Our starting design is a helical minibinder of 92 residues, set against an acyl carrier protein from Mycobacteriaceae.

The target sequence: MDETQSNSNLPEGTQPAGAPAPRPDLTVAEMREWLRKAVATATSQSPDAIDETTPLIELGLSSRDAVAMASDIEDLTGVTLTATVLFRHPTIESLATVIIEGEPEPPSTDDEDWSRTAT

The starting binder: PSLDELYELIQRYRSQSDSLPPEDKKYFRFAEEILEEFRRRRREREREIEGLPEEERRRRLREEEREERRYEKFLGFEAPFYALIRYFEANQ

A model of the two together, with the target as the first chain:
């Protein structure tokens, strides 16, 4: 089967990213749109059905899809997403903001308190 | 530590995790789900490559190693995760 797509550079007409692909200088609004489409695809829902204020896990995004999405976002934006970031900013609205504008660096104080509660 | 070692640590402390504050408990469970997914996908891949020629098997195993590093990067092995594990170990 010559359709192994191993190395032919001619997938049908180009990769889907031939459309206006997101760029490293994306706006927050563009990132929200990208995320909504990505989540809709991963969960087999219409993009219009995706609530940008509902945590992604509650929208049905699997752990596998979360890892894949984080990798795609890093390829697209150069921003490394970890599980901690996704958990702290679990909605499309909040995650898009953090990806584009950066996470406000918490001072070290609040993070350390939960790890010392038993002392 | 490897992802398998992290999974074993998470399983060891799973019952203690129920007493964590809600956000920490959700984080613990989320990390557990990610590790369970990785282990499930690894088992599926190993079955898929069984019986393939040795060269193809090696190629598929290299792909699995890259996937493992993606999971490691996503989990981050970040200070909050390690601090949680060390907290449980100190309170054994």

Every structure and outcome here comes from computation, with nothing measured at the bench.

The binder presents its second and third helices. From helix 2, K26 and Y27 lie against target F87, and Y27 hydrogen-bonds to target T84. F30 covers target I57, A83 and L86, while I34, E37 and R41 line up along target S63 and R64. From helix 3, Y71 meets target V67, K73 forms a salt bridge with target E74, and F74 settles into a largely nonpolar patch, its backbone bonded to that of target A83.

We call the best design so far the template, and each substitution is made in that binder.

The E23K, Y87A variant is predicted to lose much of its affinity. Binder E23 only grazes target F87, and binder Y87 has no lasting contact, yet the variant cannot be placed reliably. The contacts do not explain why.

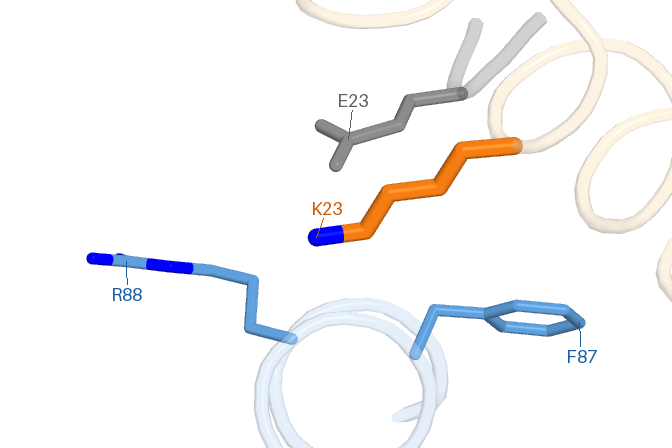
E23K near target F87 and R88, with the old side chain gray, the new one orange and target residues blue. Only one of the repeated predictions is pictured each time, with dashes for its possible hydrogen bonds; the discussion ignores those that don't recur across predictions.

F74K with A83T versus the template, in predicted binding: a large advantage to the template. Binder F74 covers target A66, V67, A70, T82, A83 and L86, whereas binder A83 makes no stable contact. No trustworthy pose emerges. Burying a lysine in that patch may be costly, though either substitution could be responsible.

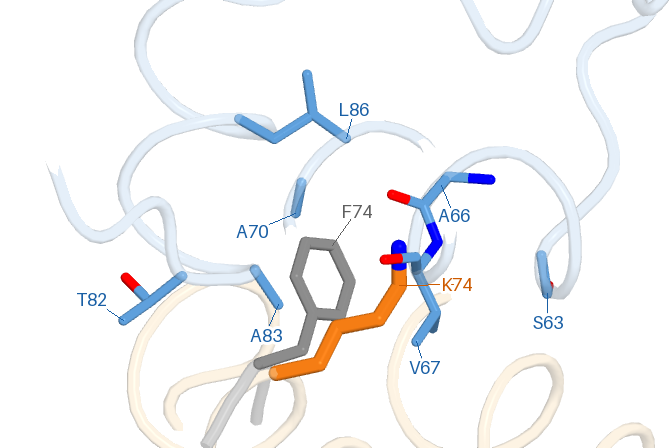
F74K laid onto the earlier pose, among target residues including V67, A70, A83 and L86.

Consider K26G with E33R. Computed affinity is raised, and this becomes the template. Glycine gives up most of the contact with target F87, and position 33 loses its faint touch on target S63. Binder E37 gains a hydrogen bond to the backbone of S63 and leaves target R64, while binder Y27 loses its bond to target T84. The helix may sit better, but we cannot credit either substitution alone.

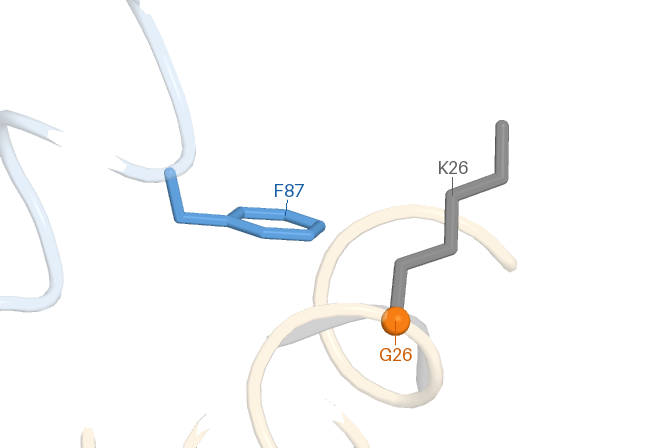
K26G beside target F87, with the old binder laid onto the new pose.

The Y27L, E67R variant is expected to lose affinity. Leucine still reaches target T84 and F87, but no longer A83, and binder E78 loses its bond to T84. At binder position 67, a salt bridge with target R64 gives way to neighboring positive charges. Repulsion and reduced packing are both plausible costs.

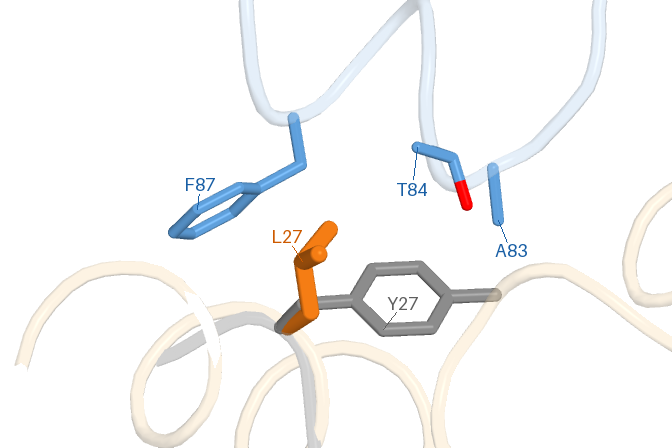
Y27L with target A83, T84 and F87.

K73R versus the template, in modelled binding: a tie. Either side chain forms the salt bridge with target E74, so positive charge seems to serve in both shapes. The template keeps lysine.

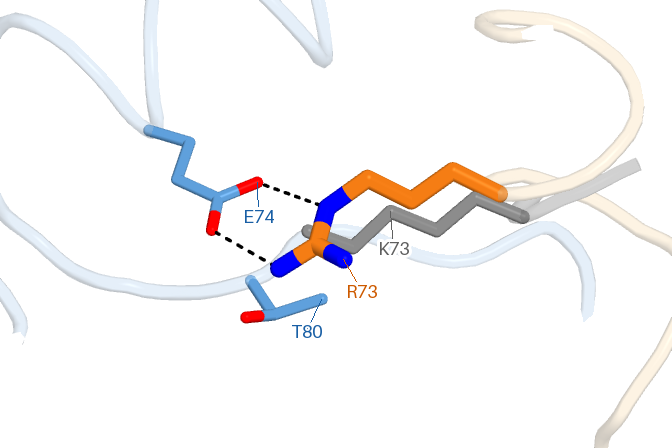
K73R with target E74 and T80.

Consider R47E. Predicted affinity is neither raised nor lowered, and the template stays. Neither side chain engages the target. Elsewhere, binder R45 approaches target R64 and binder E78 loses its bond to target T84, at no evident cost.

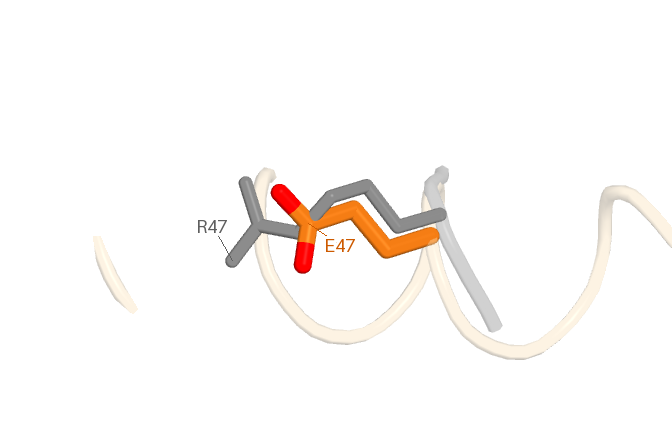
R47E, with no target residue near enough to draw.

The E37Q variant is predicted to lose affinity. Glutamine keeps the packing against target S63 and the hydrogen bonds to it, backbone included. What disappears is the negative charge. We can infer that an acid suits this spot, perhaps because target R64 is next door.

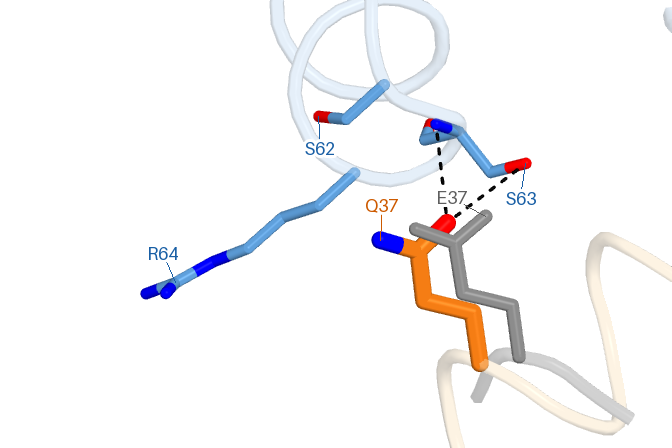
E37Q with target S62, S63 and R64.

R70S with E78N versus the template, in computed binding: the template wins by a wide margin. Binder R70 rests on target S71, while serine merely brushes target V67. Binder E78, in the loop after helix 3, hydrogen-bonds to target T82 and T84, while the shorter asparagine hardly reaches T84. Both positions lose their hold, so we cannot divide the blame.

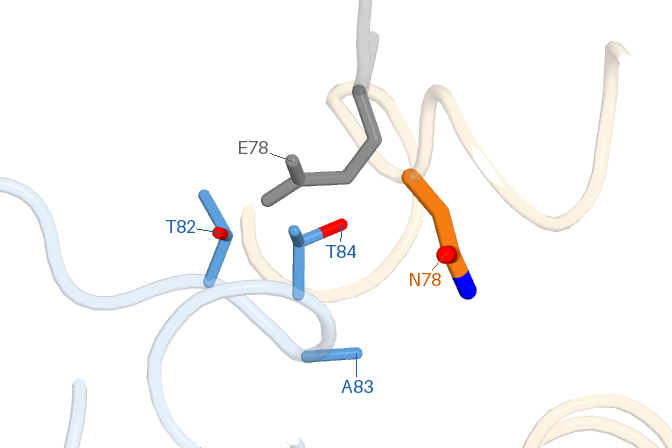
E78N with target T82, A83 and T84.

Consider R29L with L84I. Predicted affinity is raised, and both substitutions enter the template. Neither binder position has a lasting target contact before or after, so the contacts leave this gain unexplained.

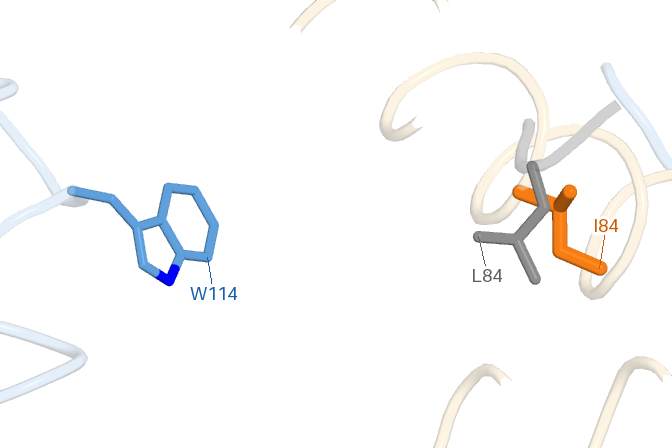
L84I with target W114.

The E37Y variant is expected to lose a great deal of affinity. Tyrosine trades the bonds with target S63 for one with target R64, and the pose shifts. Binder I34 leaves S63 and binder R33 leaves target I57, where it rests in the template. New contacts from binder E23 and F30 do not compensate. A bulky, uncharged ring apparently fits poorly here.

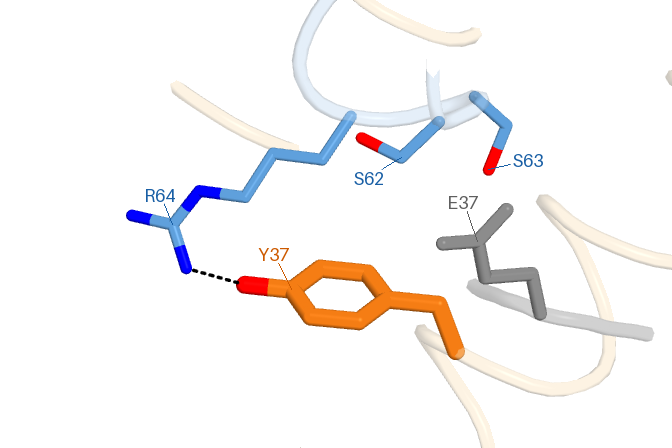
E37Y with target S62, S63 and R64.

A31I versus the template, in predicted binding: advantage to the variant, which becomes our template. Alanine has no steady contact, while isoleucine just reaches target A83. The extra nonpolar bulk may fill space at the interface or brace helix 2. This time, a single substitution earns the credit.

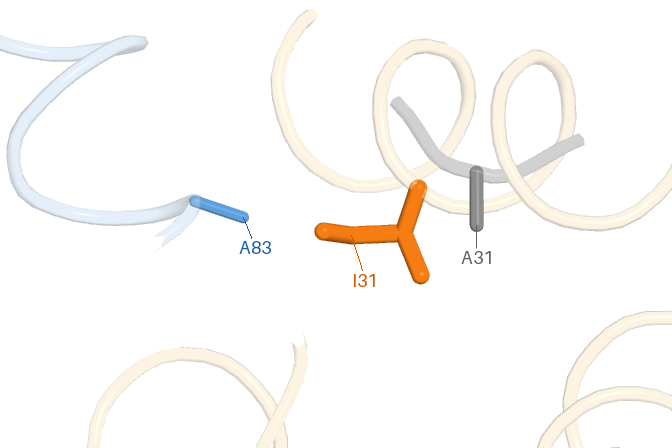
A31I beside target A83.

Consider E46L with E64L. Modelled affinity is essentially unchanged, and we keep the template. Both binder positions remain out of contact, so the leucines have no target surface to cover. Binder E37 loses its packing against target S63 without apparent penalty.

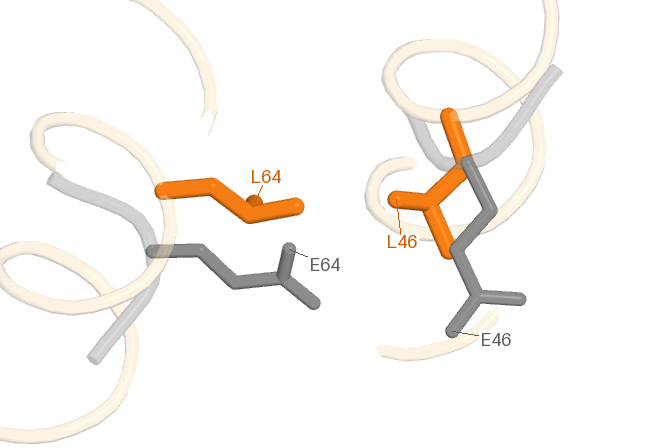
E46L and E64L, with no target residue close enough to show.

The E37I, K73Y variant is predicted to lose affinity heavily. Isoleucine's side chain cannot hydrogen-bond to target S63, tyrosine cannot form a salt bridge with target E74, and no reliable pose is found. This fits a need for an acid at binder position 37, though the tyrosine may contribute too.

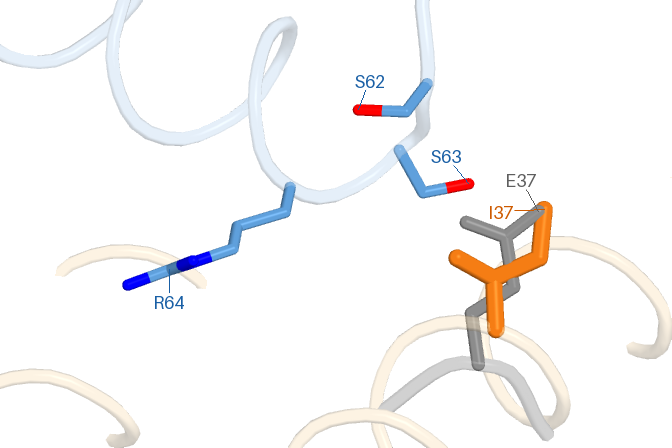
E37I laid onto the earlier pose, with target S62, S63 and R64.

L6Q with K73R versus the template, in computed binding: level, so neither is kept. Binder position 6, on helix 1, makes no contact either way. Arginine again preserves the salt bridge and now also lies against target E74, while binder E67 loses its packing on target R64.

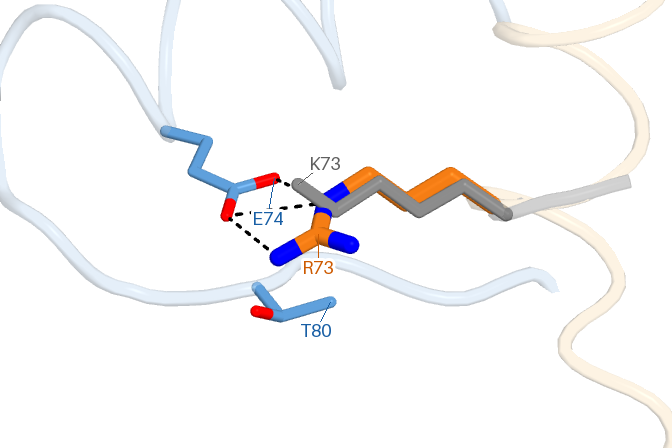
K73R with target E74 and T80, the old binder laid onto the new pose.

Consider E37D with L75M. Predicted affinity stays about where it is, as does the template. Methionine skims target A83, just as leucine does. Aspartate still touches target S63 but loses the hydrogen bonds, and binder E67 and F74 shed a little packing. Recall that glutamine keeps those bonds and does worse. The comparison suggests that charge matters more here than the bonds.

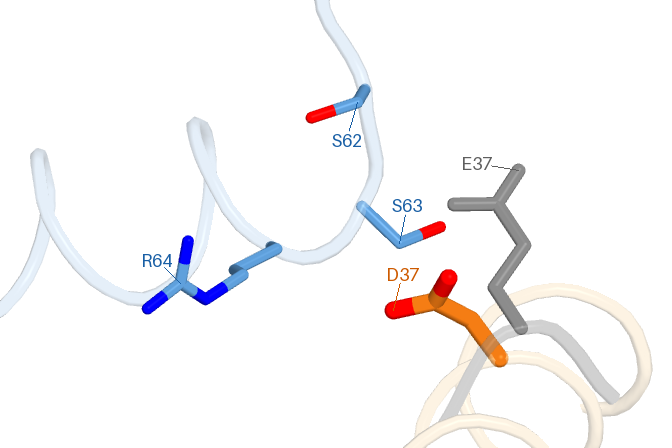
E37D with target S62, S63 and R64.

The G26A, F74A variant is expected to keep the template's affinity, and is not carried forward. Binder A26 restores contact with target F87. Binder A74 loses all the ring's packing but retains the backbone bond to target A83. The pose shifts, bringing binder Y71 against target R64 and into a hydrogen bond with target S63. These gains may offset the loss, so the ring is dispensable in at least this setting.

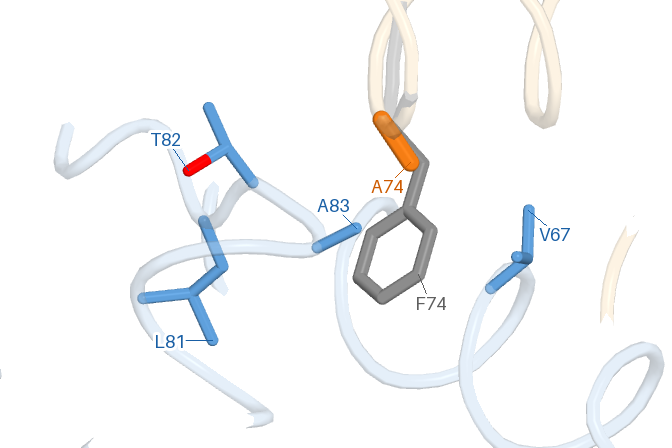
F74A with target V67, L81, T82 and A83, the old binder laid onto the new pose.

I34L with L75F versus the template, in modelled binding: advantage to the template. Leucine meets target S63 as isoleucine does, phenylalanine presses more fully on target A83, and binder Y71 gains contact with target S63 and R64. Added contact does not explain a loss, though crowding is a possibility.

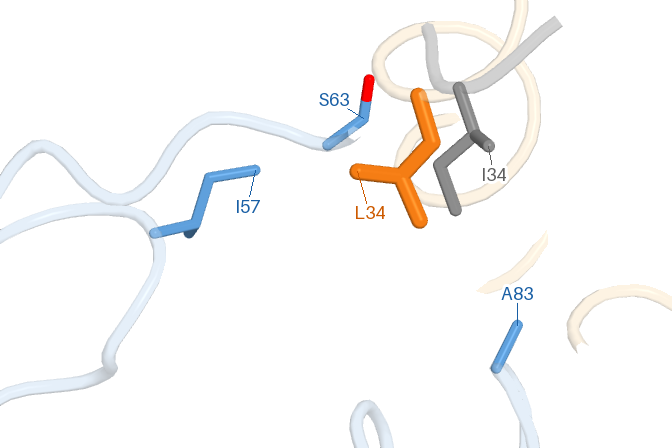
I34L with target I57, S63 and A83.

Consider R33Q with E78Y. Predicted affinity is lowered. Glutamine scarcely reaches target I57, which arginine lies against. Tyrosine loses the glutamate's hydrogen bonds to target T82 and T84, and only brushes T84. This echoes the design containing E78N, though neither isolates binder position 78.

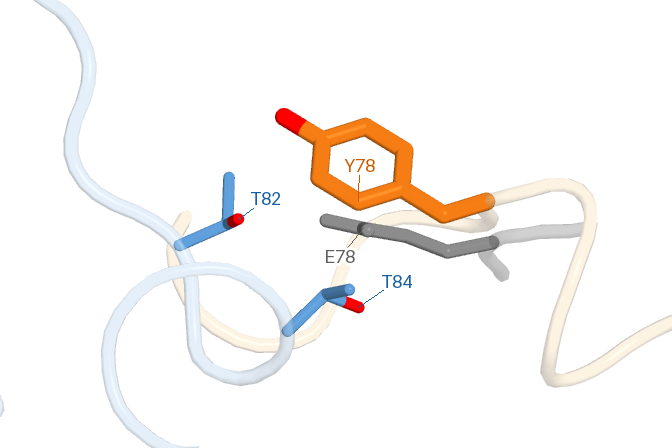
E78Y with target T82 and T84.

Our best design is therefore the template carrying K26G, R29L, A31I, E33R and L84I. It is predicted to bind far better than the start, with a confidently modelled interface.

Its sequence: PSLDELYELIQRYRSQSDSLPPEDKGYFLFIERILEEFRRRRREREREIEGLPEEERRRRLREEEREERRYEKFLGFEAPFYAIIRYFEANQ

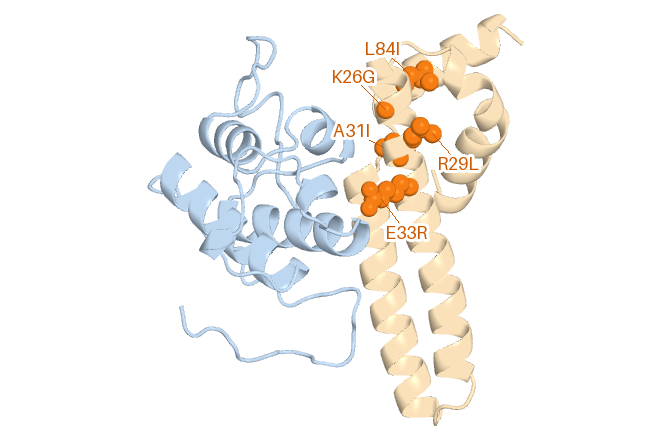
The whole final complex, target pale blue and binder pale orange, with side chains that differ from the start as orange spheres.

So what does this target want? The predictions favor nonpolar cover for target A83, L86 and F87, supplied by binder Y27 and F30, with isoleucine at 31 alongside. Binder F74 covers the patch around target V67 and A70 and bonds through its backbone to A83. Alanine can stand in there when paired with G26A, whereas the design with lysine fares badly.

Around that center, the predictions most clearly favor an acid at binder position 37, beside target S63 and R64, and accept lysine or arginine at 73, facing target E74. With less certainty, since these changed only in pairs, they favor binder E67 opposite target R64, E78 at target T82 and T84, I34 against target S63, and the long arginines R33 and R70 reaching target I57 and S71.

They argue against an uncharged residue at binder position 37 and, more tentatively, against positive charge at 67 or 74 and extra bulk at 75. And they caution us against judging by contacts alone, because positions that hardly touch the target can move predicted affinity in either direction.